Interviewer: A phenylalanine sits among the strands of this site, with valines and an isoleucine nearby. The target is a GrlR family regulatory protein from Herbaspirillum: MKDGFYKVAFHALQPGSGGVVVLRDGQVQGADPQFLYSGSLTQSGDNLSASLTIAGYVPGATSVFGTGGNKFQLQVTGKASGSGFQLSGNSPVPGQPPIQIHGTLIAQLPL

Our starting design is a 72-residue minibinder: SPGYSVEDLMALEAEAAEEYERNVGPVNERHPSPRMVRYMARYVKRYSPGLSDEDLRSIVKFLIVMRRVQRQ

A model of the two together, with the target as the first chain:
Amino acid sequence: MKDGFYKVAFHALQPGSGGVVVLRDGQVQGADPQFLYSGSLTQSGDNLSASLTIAGYVPGATSVFGTGGNKFQLQVTGKASGSGFQLSGNSPVPGQPPIQIHGTLIAQLPL
Amino acid sequence: SPGYSVEDLMALEAEAAEEYERNVGPVNERHPSPRMVRYMARYVKRYSPGLSDEDLRSIVKFLIVMRRVQRQ
Repeated sequence: MKDGFYKVAFHALQPGSGGVVVLRDGQVQGADPQFLYSGSLTQSGDNLSASLTIAGYVPGATSVFGTGGNKFQLQVTGKASGSGFQLSGNSPVPGQPPIQIHGTLIAQLPL
Repeated sequence: SPGYSVEDLMALEAEAAEEYERNVGPVNERHPSPRMVRYMARYVKRYSPGLSDEDLRSIVKFLIVMRRVQRQ
């Protein structure tokens, strides 16, 4: 995948507002109005794997899983496709549907 | 040719916030208004003219959050 800014959308128990992530040298930094995302992404061919820490930065933050929250981890896998990606993984809440994440490259770095 | 890093873009967002405060009104990082976001996106567009207005606004919203978090 290209280093750059990606617009991302999250779908799980409830829809998220979506956010922006920066991918740079396998490192992920991102944000939406309630949560920060950080972690790493690895790629083998078109196969993607990411390990993310998700942390609320506003009072009353509520995740797409319906949890209030300070901090939780996600492990997601999927495919690079065109200038974007699709990822999925297990909810941190047992019995909930998986989280789906899709992203589209909006700006390649360096800008 | 040289491009702009994430760090460069955060500095540009900070400059845009200062200019907005001088010319328009107070900066509200917790609840950025559409007017503030559009103003800052226009400022950043000088350095990334190939991006759509919508994409620039998305990047600016991200930069506002990153700068706010660094100050906490």

How are edits to it judged?

Designer: Structures and outcomes alike are computed rather than measured. Each variant is compared with the baseline, the best design so far, and its edits carry forward only if it does better.

Interviewer: Do serine 58 to isoleucine and isoleucine 59 to valine make the binder stickier?

Designer: No, it is predicted to be far less sticky. Both sit in the binder's third helix, where Ser58 grazes the target's Lys7, Val20 and Ile106, and Ile59 rests against its Phe5 and Ile106. The variant cannot be placed reliably, and either edit could be responsible.

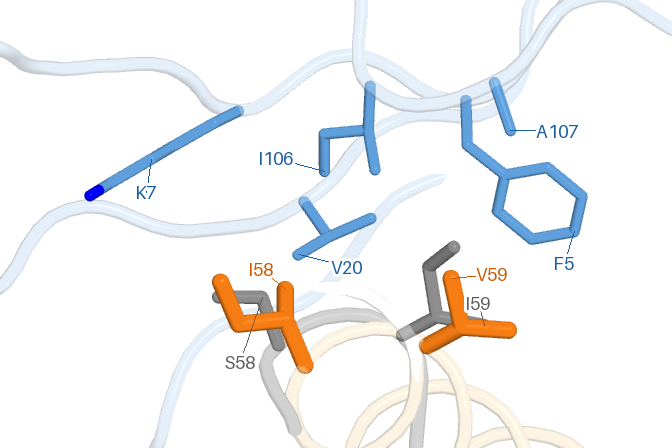
Serine 58 to isoleucine and isoleucine 59 to valine near target Phe5, Lys7 and Ile106, with old side chains gray, new ones orange and target residues blue. Throughout, dashed lines are the polar contacts of just the one model drawn; the text goes by what most predictions agree on, which may be fewer bonds.

Interviewer: Would tyrosine 4 to leucine with serine 48 to asparagine be better or worse?

Designer: Neither, in the prediction. Both loop positions still touch the target's terminal Leu111. Position 4 keeps its backbone hydrogen bond there, and Asn48 adds a bond to that residue's backbone without evident benefit.

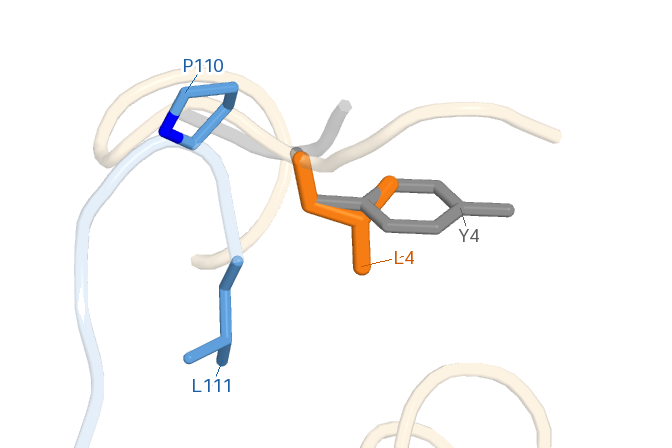
Tyrosine 4 to leucine beside target Pro110 and Leu111.

Interviewer: Estimate the effect of serine 48 to threonine with valine 65 to histidine.

Designer: They likely impair binding greatly. Thr48 stays against target Leu111. In the third helix, Val65 meets target Ala31 and Tyr57; histidine leaves Ala31, reaches Asp32 and Pro33, and hydrogen-bonds to Tyr57. A bulky polar ring may fit poorly, though neither edit is isolated.

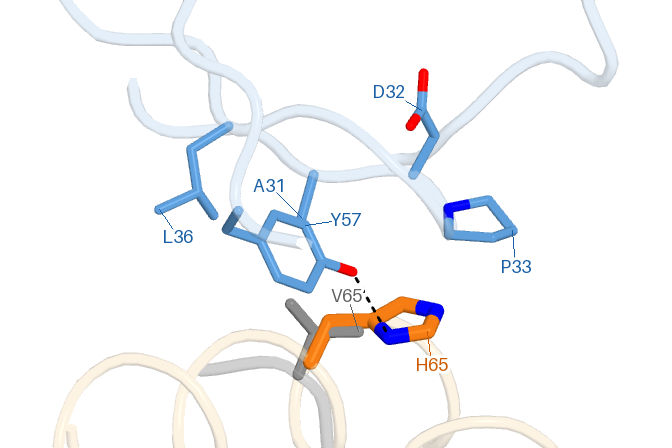
Valine 65 to histidine near target Ala31, Asp32, Pro33 and Tyr57.

Interviewer: After isoleucine 59 to methionine, does the binder attach better?

Designer: No, it is expected to attach far less well. Methionine still touches target Phe5 and Ile106, but binder Arg68 loses target Tyr57. Isoleucine's branched shape may seat the helix better than a flexible chain does.

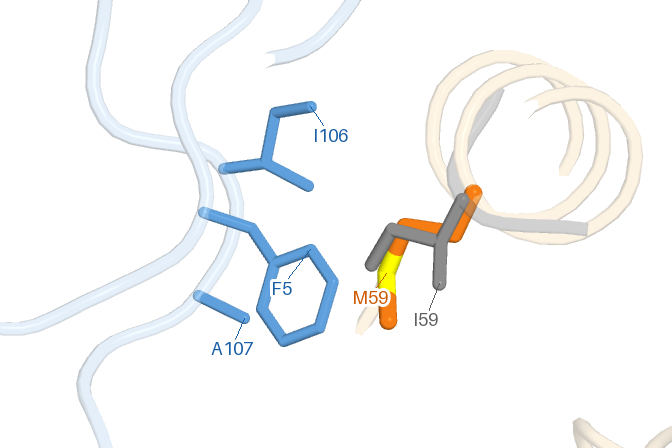
Isoleucine 59 to methionine beside target Phe5 and Ile106.

Interviewer: Does the serine 58 to glycine variant hold on more tightly?

Designer: Seemingly not; its modelled grip loosens sharply. Glycine only brushes target Val20, and binder Phe62 loses target Ala31. Serine made little contact itself, so the cost may come from glycine's tendency to destabilize helices.

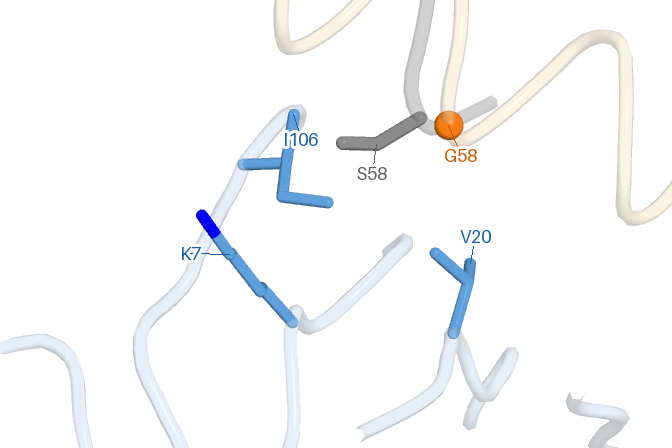
Serine 58 to glycine near target Lys7, Val20 and Ile106.

Interviewer: Is the binder stickier with serine 48 to tyrosine and phenylalanine 62 to isoleucine?

Designer: No, much less sticky by prediction, with no dependable placement. Ser48 lies by target Leu111, while Phe62, in the third helix, spans target Phe5, Val20, Val22, Gln29, Gly30 and Ala31. Isoleucine probably cannot cover that broad, largely nonpolar surface, though Tyr48 may also contribute.

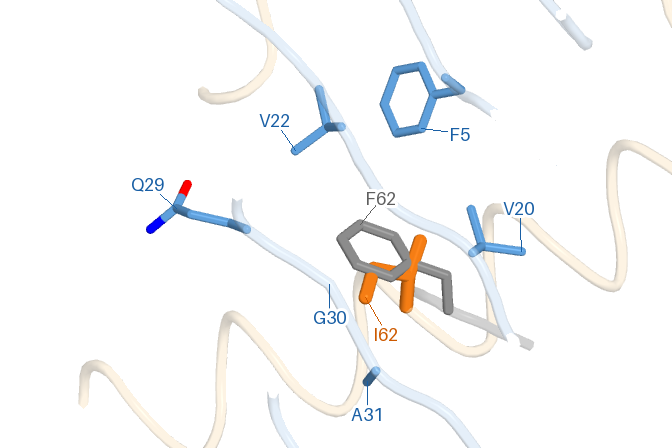
Phenylalanine 62 to isoleucine among target Phe5, Val20, Val22 and Ala31.

Interviewer: Would tyrosine 4 to arginine make binding worse or better?

Designer: Neither, as modelled. Arginine keeps the contact and backbone hydrogen bond with target Leu111. That bond needs no particular side chain, which may explain why leucine and arginine are both tolerated.

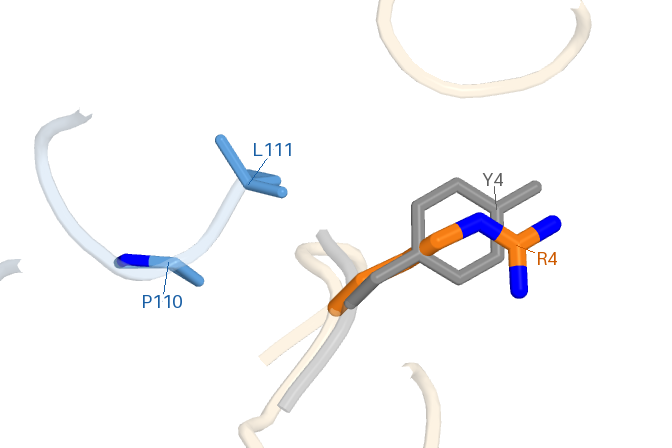
Tyrosine 4 to arginine beside target Pro110 and Leu111.

Interviewer: What is your estimate for valine 65 to lysine?

Designer: It likely impairs binding severely, and no convincing complex emerges. As with the histidine variant, I infer that the spot by target Ala31 and Tyr57 suits something compact and nonpolar. Lysine is long and charged.

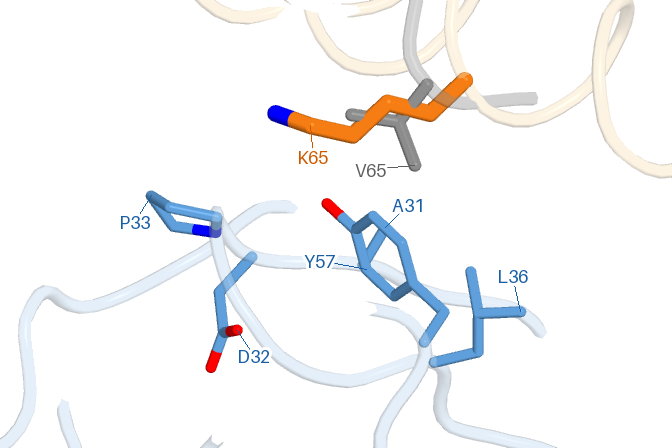
Valine 65 to lysine near target Ala31, Asp32 and Tyr57.

Interviewer: Does the binder attach better after valine 69 to alanine?

Designer: No, the prediction has it attaching less well. This position, late in the third helix, touches target Leu36 either way, but alanine presumably buries less hydrophobic surface.

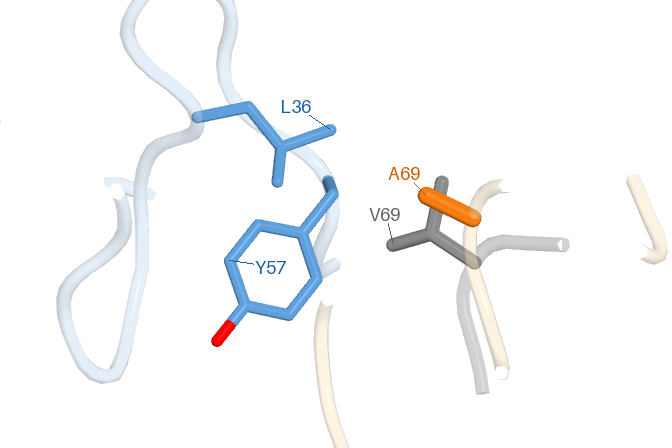
Valine 69 to alanine near target Leu36 and Tyr57.

Interviewer: Do glutamate 54 to asparagine and serine 58 to arginine tighten its hold?

Designer: Seemingly not; the predicted grip stays similar. Position 54, in the third helix, gives up its salt bridge with target Lys7. Arg58 leans against Lys7 and the target's Ile106, and that added contact may offset both the lost bridge and the repulsion between positive charges.

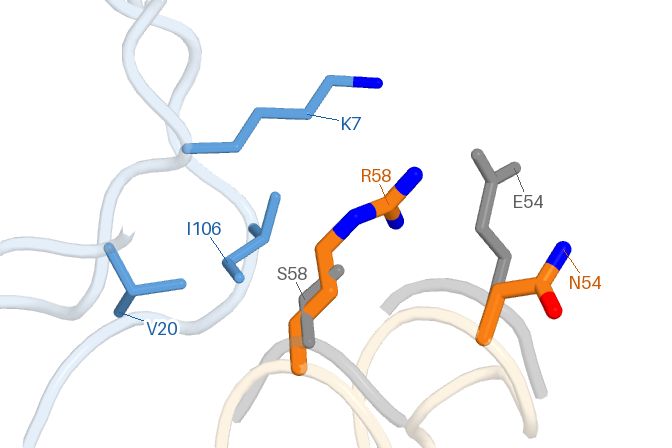
Glutamate 54 to asparagine and serine 58 to arginine near target Lys7 and Ile106.

Interviewer: Does aspartate 55 to glutamate make it stickier?

Designer: No, it is computed to be less sticky. This third-helix position still meets target Ile106, but binder Glu54 loses its bridge to target Lys7, and binder Phe62 loses target Ala31. The longer side chain may nudge the helix out of place.

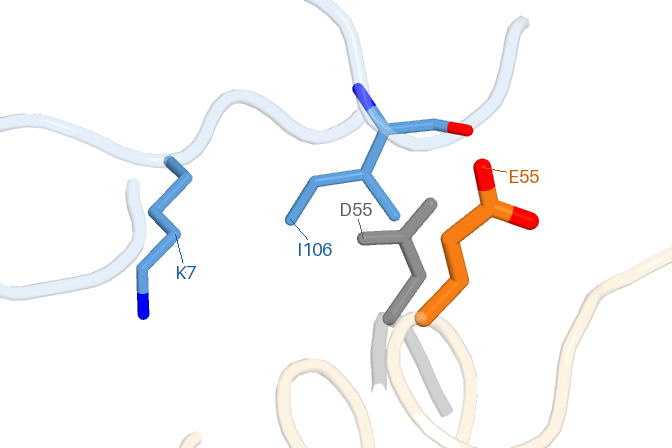
Aspartate 55 to glutamate near target Lys7 and Ile106.

Interviewer: Would leucine 9 to phenylalanine with aspartate 55 to glutamate be better or worse?

Designer: Far worse, in the prediction. Position 9, in the first helix, still touches target Phe5 and Leu111, and Glu55 still meets target Ile106. However, binder Tyr4 loses its packing against target Leu111, and binder Val6 leaves target Arg24. Glu55 alone costs less, so the larger ring probably adds crowding.

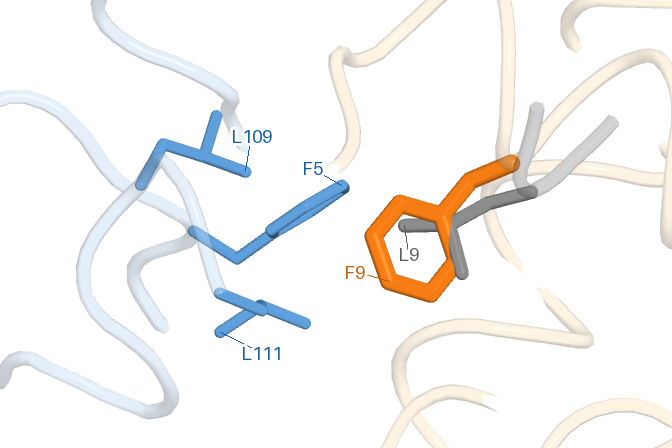
Leucine 9 to phenylalanine beside target Phe5, Leu109 and Leu111.

Interviewer: Does glutamate 7 to lysine improve, impair or maintain binding?

Designer: It likely impairs it. The binder's Glu7, in the first helix, forms a salt bridge with target Arg24. Lysine finds no lasting partner, and binder Val6 also loses Arg24, which suggests the opposite charges help hold this edge down.

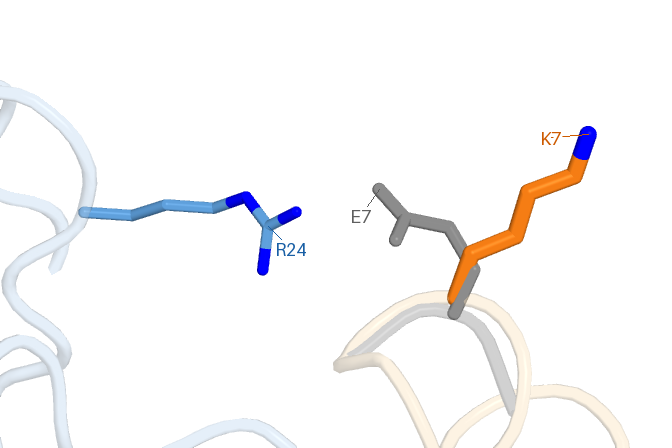
Glutamate 7 to lysine beside target Arg24.

Interviewer: After phenylalanine 62 to tyrosine and valine 65 to proline, does it attach better?

Designer: No, it is expected to attach much less well. Tyr62 keeps target Phe5, Val20, Val22 and Gly30 but loses Gln29 and Ala31. Pro65 retains valine's partners, yet binder Arg68 leaves target Tyr57 and the bridge to target Lys7 goes. Proline disrupts helices, making it a plausible but unproven cause.

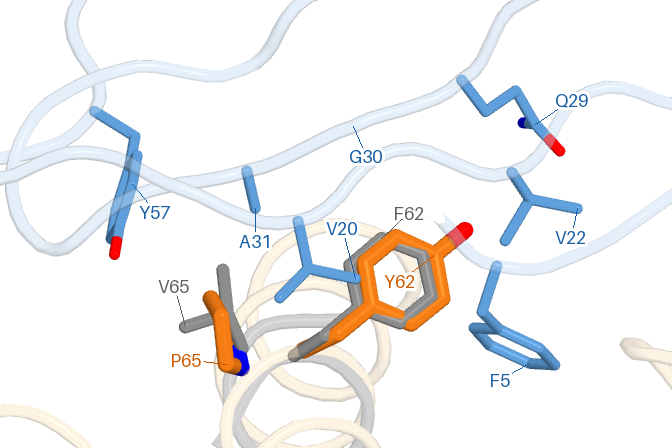
Phenylalanine 62 to tyrosine and valine 65 to proline near target Phe5, Val22, Ala31 and Tyr57.

Interviewer: Does the aspartate 55 to asparagine variant hold on more tightly?

Designer: Seemingly yes, its predicted grip tightens, and it becomes the baseline. Both residues touch target Ile106, so the contacts don't explain the gain. A neutral side chain of similar size may sit more comfortably by that hydrophobic residue than either acid.

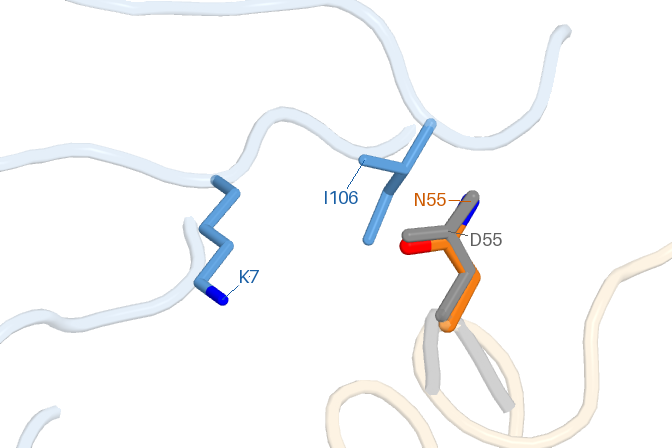
Aspartate 55 to asparagine near target Lys7 and Ile106.

Interviewer: Do serine 58 to aspartate and phenylalanine 62 to tyrosine make it stickier?

Designer: Yes, it is predicted to be stickier, and both edits join Asn55 in the baseline. Asp58 takes over the salt bridge to target Lys7 from binder Glu54, while Tyr62 covers phenylalanine's patch except for target Gln29. Neither edit can take sole credit, but tyrosine's fit here strengthens the earlier suspicion of proline.

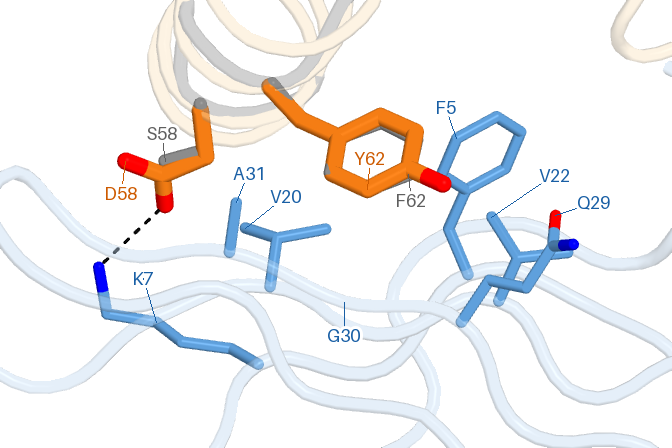
Serine 58 to aspartate and phenylalanine 62 to tyrosine near target Phe5, Lys7, Val20 and Val22.

Interviewer: Would serine 48 to valine be worse or better?

Designer: Better, as modelled, so it is kept. Serine by now only skims target Leu111, and valine makes no steady target contact, so the benefit seems indirect. Binder Tyr4 moves its backbone hydrogen bond from target Leu111 to Gln108 and settles against Ala107. Binder Tyr62 gains a hydrogen bond to the backbone of target Gln29, though binder Leu9 loses target Leu111.

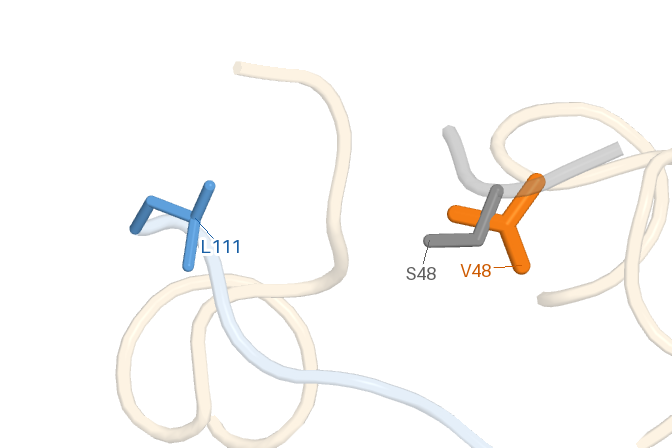
Serine 48 to valine near target Leu111.

Interviewer: Which design is best overall?

Designer: That last variant, carrying Val48, Asn55, Asp58 and Tyr62. Its interface is confidently modelled, and it is predicted to bind far better than the start: SPGYSVEDLMALEAEAAEEYERNVGPVNERHPSPRMVRYMARYVKRYVPGLSDENLRDIVKYLIVMRRVQRQ

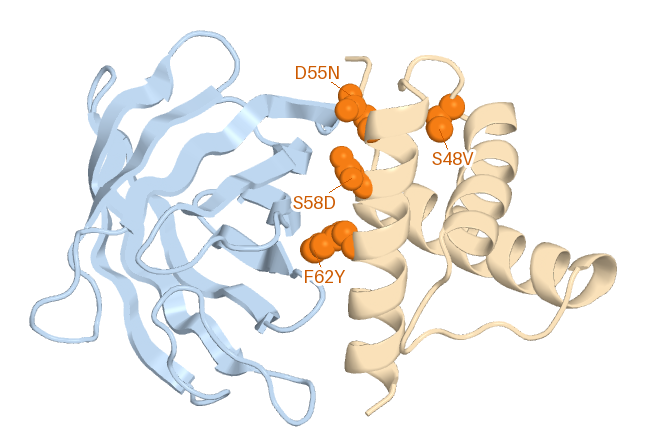
The final complex, with the target pale blue, the binder pale orange and the side chains that differ from the start as orange spheres.

Interviewer: What does this target want from a binder?

Designer: The predictions favor an intact helix laid across its hydrophobic strands. That means an aromatic ring at binder position 62 over target Phe5, Val20 and Val22, isoleucine at 59 against target Phe5 and Ile106, and valines at 65 and 69 by target Tyr57 and Leu36. Leucine at 9 also covers target Phe5.

Around that core, they favor acids at binder positions 7 and 58, facing target Arg24 and Lys7, and neutral asparagine at 55, which in the final design hydrogen-bonds to the backbone of target Ile106. Binder position 4 tolerates varied side chains on the starting design, and valine at 48 seems to help indirectly.

They disfavor glycine or proline in the third helix, large polar residues at 65, methionine at 59, alanine at 69, glutamate at 55, lysine at 7 and probably extra bulk at 9.